Biochemist: The target is the STAS domain-containing protein from Propionispora, and the binder is a nanobody. Residues are counted straight along each chain.
Target sequence: MSIWSKLDFRQVTITVSGEMFAEHVDMLKHNLLDRLQYGYHRVLLDMNSVREFPVSLIAVLAELRQRFAKHGGELVIDYQNGMIREWDS
Starting nanobody: QVQLVESGGGLVQAGGSLRLSCVVSGSISSSNAMGWYRQAPGKQRELVAAILSEDLTAYVDSVKGRFTISKDNAKKTVYLQMNSLKPEDTADYFCNLDSGFGSSGNVWGQGTQVTVSS

Modelled complex:
């Protein structure tokens, strides 16, 4: 699993690729929480190169989206060429 | 307040199929994940499948290729299509709204029993 980051116009893009296992889900969670704590409240998570991930990632992503929204920001997930945003706001 | 109501359980022969439904009442104002858990007698409740969006779903290995989670946003309903059922799938199935950090606790339905006979 590889993680790359890019800062562009007040938006941080984090790119994840390869196969994700449980320890990688924990790494990603802490990385995104650190970004939020450091003041990066708008993040694009690019998962288009992820081939497989554990079921636990779904809950972690939901939790992170709520944490970003609580700080007035947004975590946008780009997977299979579709951006995943909040679904009943 | 949010409530979850499961339905669609029952008795089925091994190799058969069932479709579980979970209807959400009340307002969902967040990006909460939804999922299905199951609990067999004497065992801990375990996650089976989770969904964040139509394209972002995941399953435990024991059900991959047999179970499909999906949702209908207009009906505020989450489905679990269970195919090729095995006796080891026998359990009480619970729908869950996963609230994550900083949100209210998880919301659970009352459960729907699935029994797979050999």
Every structure and verdict here is a prediction model's opinion of the interface, not a laboratory measurement. The first mutant carries Ala58Val, in CDR2. What does Ala58 touch?

Structural biologist: Nothing we can name, because the model cannot place the parent on the target with confidence. With valine there, predicted affinity decreases, so alanine stays. The mutant has no trustworthy pose either, so contacts can't explain the drop.

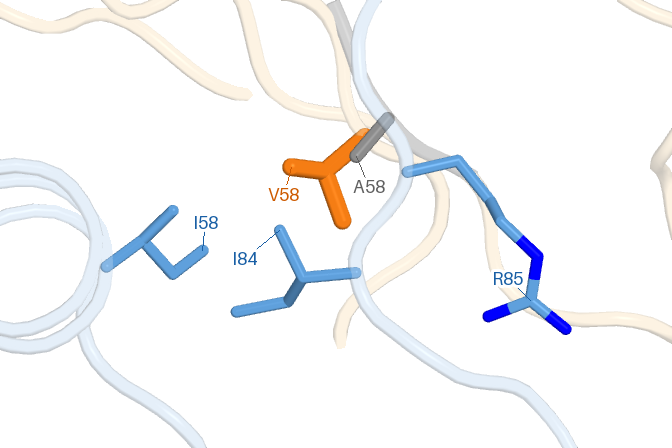
Ala58Val with the target's Ile58, Ile84 and Arg85; the old side chain is gray, the new one orange and the target blue. The close-ups each come from a single predicted structure, whose polar contacts are dashed; the discussion ignores those that don't recur across predictions.

Biochemist: Next, Ser29Lys + Ser30Thr + Ser31Lys in CDR1, with Ile51Leu in CDR2. That adds two positive charges.

Structural biologist: The old residues again have no dependable contacts. This mutant is less likely to bind, by the model, and the parent is kept. Its own pose is just as uncertain, so neither the lysines nor the leucine can be singled out.

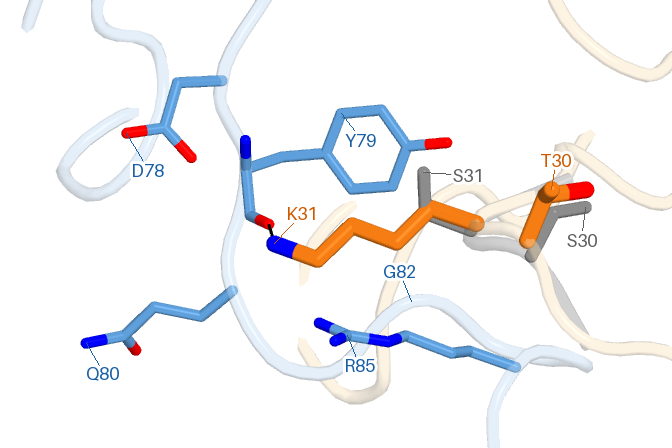
Ser31Lys and Ser30Thr, with the target's Asp78, Tyr79, Gln80, Gly82 and Arg85.

Biochemist: Now Asp55Gly + Ala58Asp in CDR2, and Ser99Asp + Ser103Glu in CDR3. One acid goes and three arrive.

Structural biologist: None of the four original residues has a reliable partner. Computed binding goes down, and the substitutions are dropped. The extra negative charge may be unwelcome, but with no confident placement before or after, the contacts don't say.

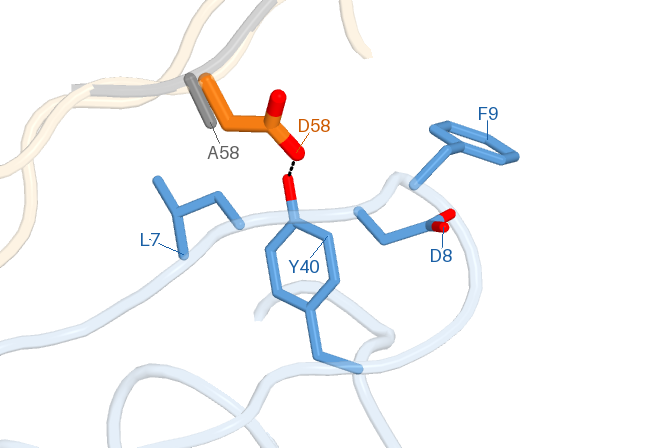
Ala58Asp, with the target's Leu7, Asp8, Phe9 and Tyr40.

Biochemist: What about Ser30Gly + Asn32Tyr in CDR1, Ala58Leu in CDR2 and Phe101Gly in CDR3? An aromatic ring appears at 32 and another vanishes at 101.

Structural biologist: The parent's contacts are still undefined. Predicted affinity is lower for this mutant, and the parent stands. The new pose is no clearer, so the fall can't be assigned to any of the four.

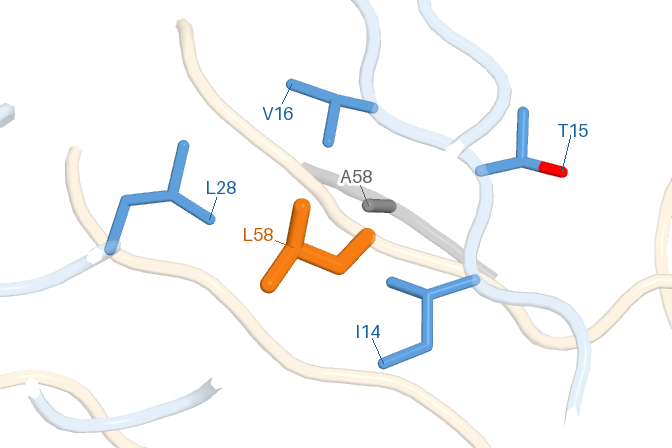
Ala58Leu, with the target's Ile14, Thr15, Val16 and Leu28.

Biochemist: Asp98Val is a single substitution in CDR3, trading a charge for a small greasy side chain.

Structural biologist: Asp98 has no dependable contact to lose. Predicted affinity increases, and Val98 is carried into the new parent. It now rests against the target's Ala59. The likely reason is that valine suits this nonpolar neighbor better than a charged aspartate.

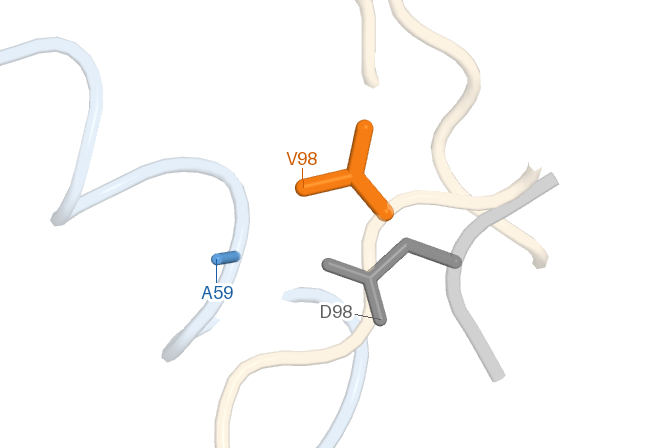
Asp98Val, with the target's Ala59.

Biochemist: On that parent, Ser53Asp in CDR2 is paired with Phe101Val in CDR3. What do the old residues do?

Structural biologist: Ser53 sits against the target's Ile84, while Phe101 covers its Lys29, Glu63, Leu64 and Arg67. The model sees no real difference in binding, so neither substitution is kept. Asp53 forms a salt bridge with the target's Arg65. Val101 keeps only Glu63 from the old set, though its backbone hydrogen-bonds to Gln66. Perhaps the new polar contacts offset the lost aromatic ones.

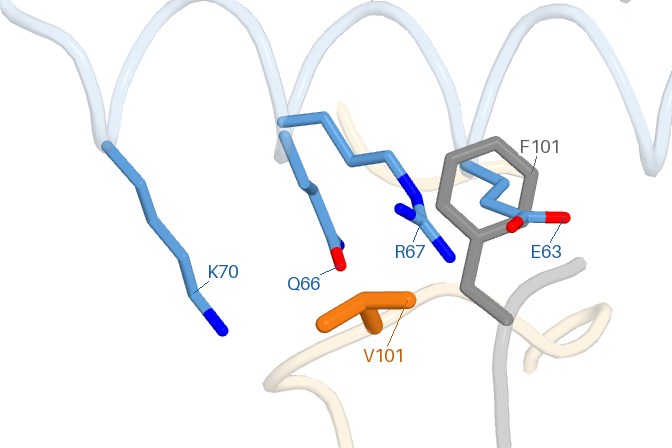
Phe101Val, with the target's Glu63, Gln66, Arg67 and Lys70.

Biochemist: Then Asp55Arg + Leu56Met, neighbors in CDR2.

Structural biologist: Asp55 only grazes the target's Tyr79 and Gln80. Leu56 is buried among Phe53, Ile58, Ile77, Tyr79 and Ile84. Computed binding goes up, and both substitutions join the parent. Arg55's side chain hydrogen-bonds to the backbone of Gln80 and lies against Gly82. Met56 gives up Ile58 and Ile77 but gains Met47, Leu57 and Leu61. Arginine's greater length probably helps it reach, though the pair was tested together.

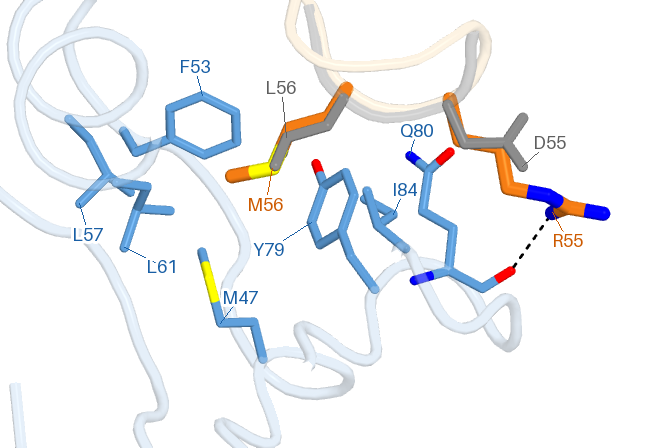
Leu56Met and Asp55Arg, with the target's Met47, Phe53, Leu57, Leu61, Tyr79, Gln80 and Ile84.

Biochemist: Four at once: Ser31Gln in CDR1, Met56Lys in CDR2, and Ser99Lys + Phe101Glu in CDR3.

Structural biologist: Ser31 touches the target's Arg65 and Gln66, Ser99 hydrogen-bonds to Glu63, and Met56 has the greasy contacts just described. Phe101 now meets Leu33 and Val60 as well as its earlier partners. The mutant is far less likely to bind, by the model, and the parent is unchanged. No reliable pose survives. A charged lysine among nonpolar side chains is a plausible culprit, but the other three changes can't be excluded.

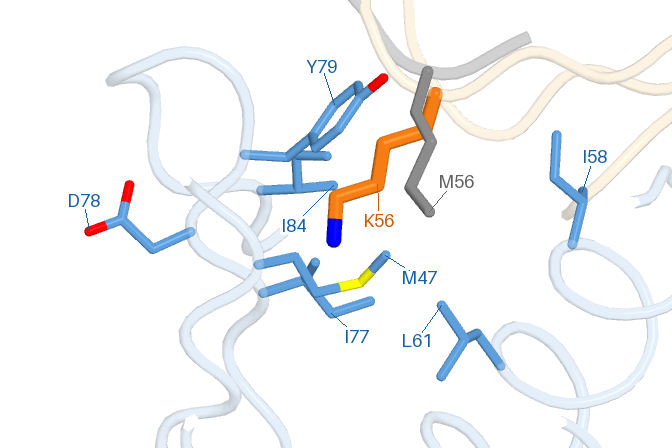
Met56Lys, with the target's Met47, Ile58, Leu61, Ile77, Asp78, Tyr79 and Ile84.

Biochemist: Consider Asn32Val in CDR1, Ser53Met + Ala58Trp in CDR2, and Phe101Glu in CDR3.

Structural biologist: Asn32 brushes the target's Gln66 and Trp87, Ser53 meets Ile84, and Ala58 nestles against Phe53, Val55 and Ile58. Phe101 has its broad patch. Predicted affinity drops sharply, so all four are rejected. Met53 gains Arg65 and Ile77, and Trp58 finds Pro54 and Val55, but Glu101 holds nothing steadily. Nearby, Ala50 loses Ile58, while Val98 and Gly100 lose Ala59. Tryptophan's bulk may have disturbed the fit; the grouping leaves that open.

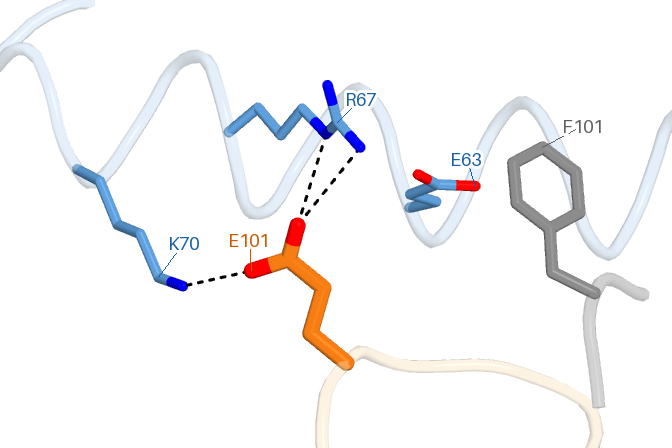
Phe101Glu, with the target's Glu63, Arg67 and Lys70.

Biochemist: Two modest changes: Ile28Val in CDR1 and Gly100Ala in CDR3.

Structural biologist: Ile28 lies on the target's Trp87, and Gly100 shares a backbone-to-backbone hydrogen bond with Ala59. Predicted affinity is essentially level, and the parent is retained. Val28 loses its steady contact, and the Gly100 bond disappears, but Ala100 now touches Ala59 and Val60. These small losses and gains may roughly cancel.

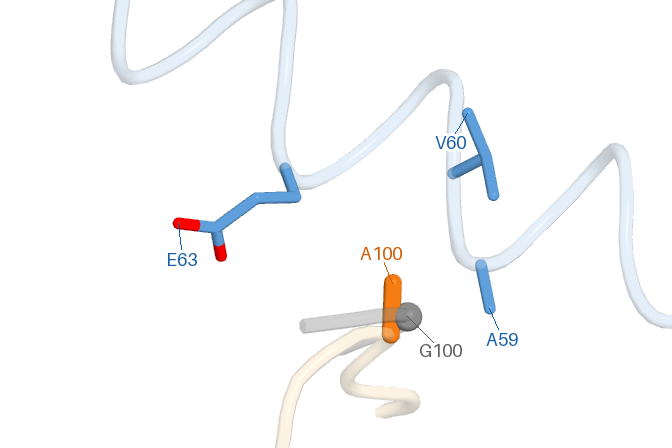
Gly100Ala, with the target's Ala59, Val60 and Glu63.

Biochemist: Met56Leu in CDR2 comes with Val98Asn + Ser99Trp + Phe101Leu in CDR3.

Structural biologist: Met56 and Val98 have their nonpolar partners, Ser99 its bond to the target's Glu63, and Phe101 its wide patch. Computed binding falls a long way, and nothing is adopted. Leu56 keeps Phe53, Tyr79 and Ile84, and Trp99 gains Val55, Ile58 and Ala59. Asn98, however, merely skims Gln66, and Leu101 reaches just Glu63 and Gln66. Polar asparagine may be a poor replacement for valine, but the loss belongs to the group.

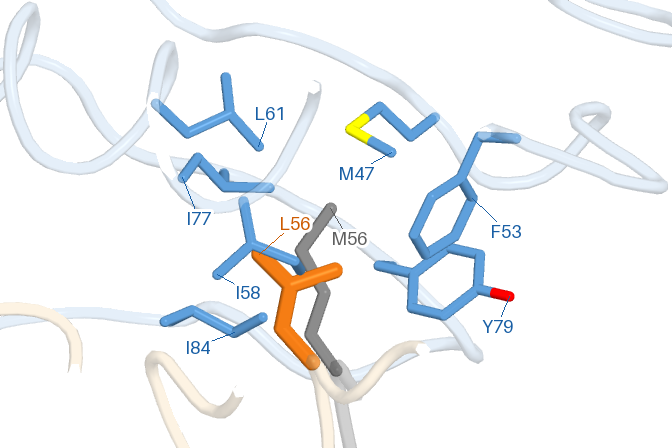
Met56Leu, with the target's Met47, Phe53, Ile58, Leu61, Ile77, Tyr79 and Ile84.

Biochemist: Here is Ser31Ile in CDR1, Glu54Lys + Thr57Phe in CDR2 and Phe101Val in CDR3. That gives up the large ring at 101 again.

Structural biologist: Ser31 contacts the target's Arg65 and Gln66, Glu54 nothing steady, and Thr57 just skims Phe53 and Ile58. Phe101 has the most to lose. Yet the mutant is more likely to bind, by the model, and all four substitutions enter the parent. Ile31 moves onto Trp87, as does Ile51, and Asn32's side chain hydrogen-bonds to the backbone of Ala62. Lys54 and Val101 make no steady contact, and Phe57 adds little. Greasy isoleucine against aromatic Trp87 is a reasonable explanation, though not an isolated one.

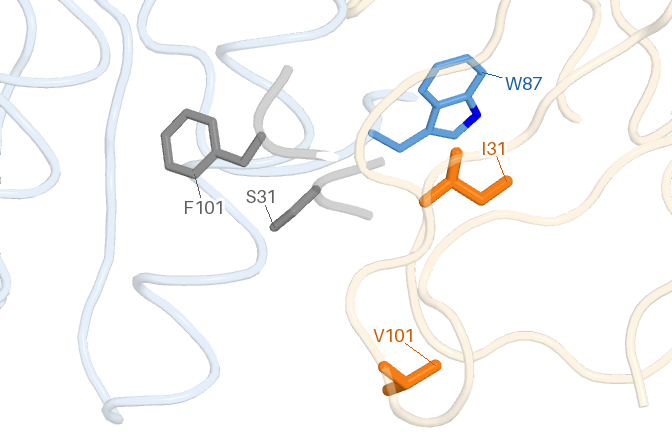
Phe101Val and Ser31Ile, with the target's Trp87.

Biochemist: Met56Leu returns, this time alone. What is Met56 touching now?

Structural biologist: The target's Met47, Phe53, Ile58, Leu61, Tyr79 and Ile84. Binding is predicted to be about the same, so methionine remains. Leu56 swaps Met47 and Leu61 for Ile77 and keeps the rest. Both side chains are nonpolar and similar in size, which probably explains the tie.

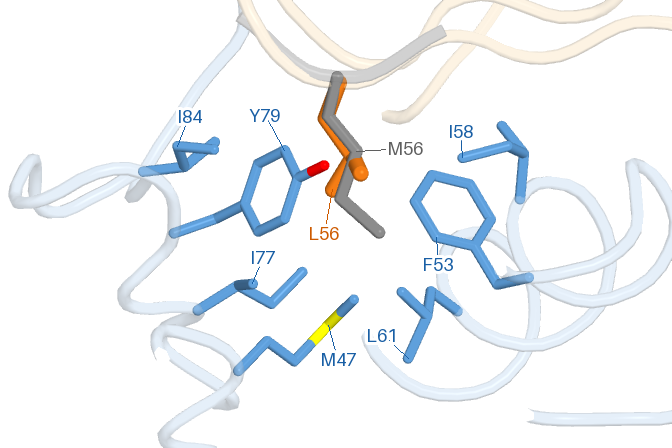
Met56Leu in the newer parent, with the target's Met47, Phe53, Ile58, Leu61, Ile77, Tyr79 and Ile84.

Biochemist: Next, Ile31Pro in CDR1 with Ile51Lys + Lys54Ser + Tyr59Val in CDR2.

Structural biologist: Ile31 and Ile51 both rest on the target's Trp87, Lys54 is free, and Tyr59 glances off Val55. Predicted affinity decreases, and the parent holds. Pro31 shifts to Arg65, Lys51 barely meets Trp87, and Asn32 loses Ala62. Weaker nonpolar cover over Trp87 is the likely cost, but the four were changed together.

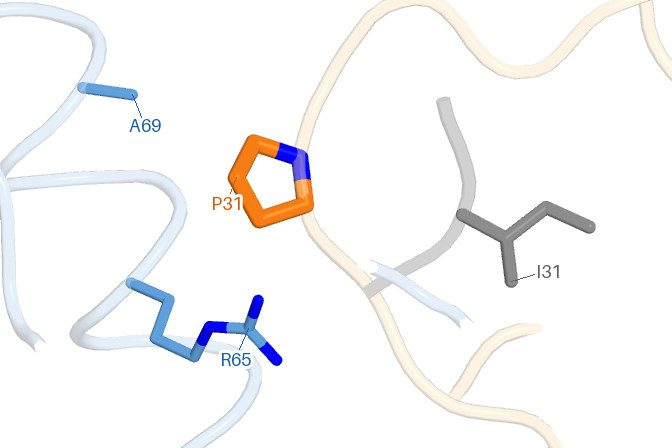
Ile31Pro, with the target's Arg65 and Ala69.

Biochemist: And Ala50Ser + Arg55Asp + Tyr59His in CDR2, with Val98Pro in CDR3?

Structural biologist: Ala50 sits on the target's Ile58, Arg55 holds Gln80 and Gly82, Tyr59 grazes Val55, and Val98 touches Ala62. Computed binding goes down steeply, and the set is discarded. Ser50 and His59 keep their contacts, but Asp55 only skims Tyr79 and Gln80, and Pro98 slips to a faint touch on Gln66. Aspartate is probably too short to replace arginine; proline may also contribute.

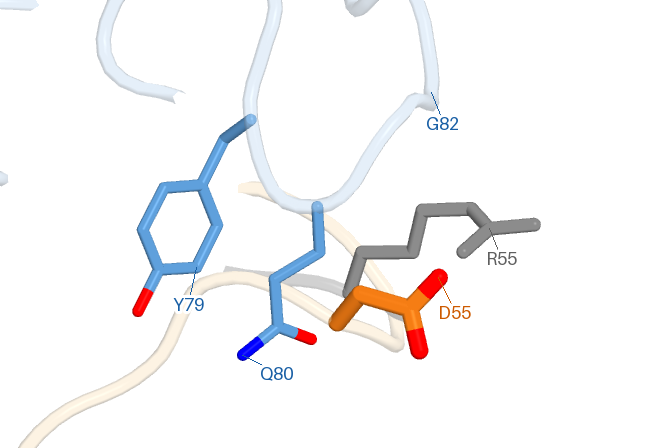
Arg55Asp, with the target's Tyr79, Gln80 and Gly82.

Biochemist: Leu52Trp + Tyr59Asp, both in CDR2.

Structural biologist: Leu52 fits against the target's Ile58, Ile77 and Ile84, and Tyr59 again just brushes Val55. Predicted affinity is much lower, the confident pose is lost, and the parent is kept. Tryptophan may simply be too large where leucine fits, though Asp59 could share the blame.

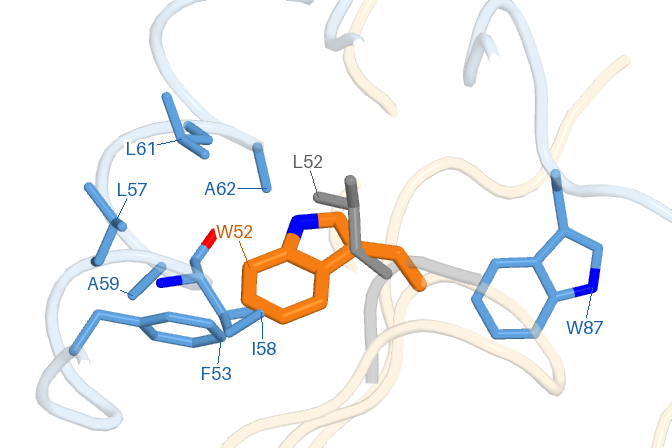
Leu52Trp, with the target's Phe53, Leu57, Ile58, Ala59, Leu61, Ala62 and Trp87.

Biochemist: Which design comes out on top, and how does it differ from the start?

Structural biologist: The parent formed by Ser31Ile + Glu54Lys + Thr57Phe + Phe101Val, which also carries Asp98Val, Asp55Arg and Leu56Met. Its predicted affinity is far higher than the start's, with a confident modelled interface.
Final nanobody: QVQLVESGGGLVQAGGSLRLSCVVSGSISSINAMGWYRQAPGKQRELVAAILSKRMFAYVDSVKGRFTISKDNAKKTVYLQMNSLKPEDTADYFCNLVSGVGSSGNVWGQGTQVTVSS

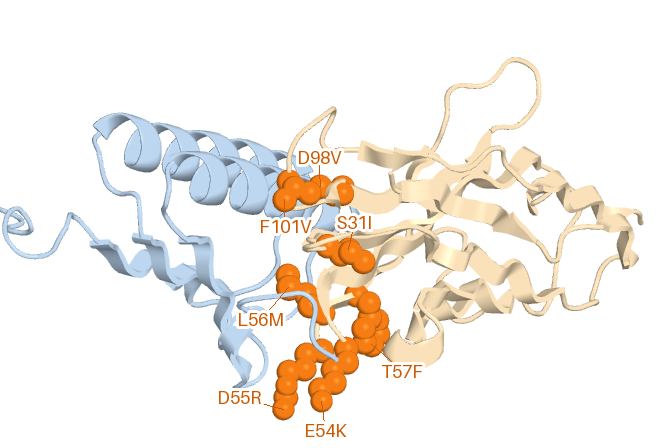
The whole final complex, target pale blue and binder pale orange, with side chains changed from the start as orange spheres.

Biochemist: So what does this target want from a binder?

Structural biologist: The predictions favor a greasy CDR2 center. Leu52 and residue 56 meet the target's Phe53, Ile58, Tyr79 and Ile84; methionine and leucine serve about equally at 56, while lysine appears only in a failed group. Position 58 favors small alanine: valine alone lowers the prediction, and larger or charged replacements occur only in losing sets. At 55, long arginine looks better than aspartate, though always tested with other changes.

Ile31 and Ile51 offer nonpolar cover for Trp87, and Asn32 supplies a polar hold on Ala62. In the framework, Lys64 and Lys71 pair with the acids Glu52 and Asp88. At 98, valine beats aspartate on its own; asparagine and proline fall within losing groups. Position 101 doesn't need its phenylalanine, but glutamate there appears in two badly failing mutants. Overall, the model advises against charge in the greasy center and tryptophan at 52 or 58, with the caveat that most of these warnings come from combined substitutions.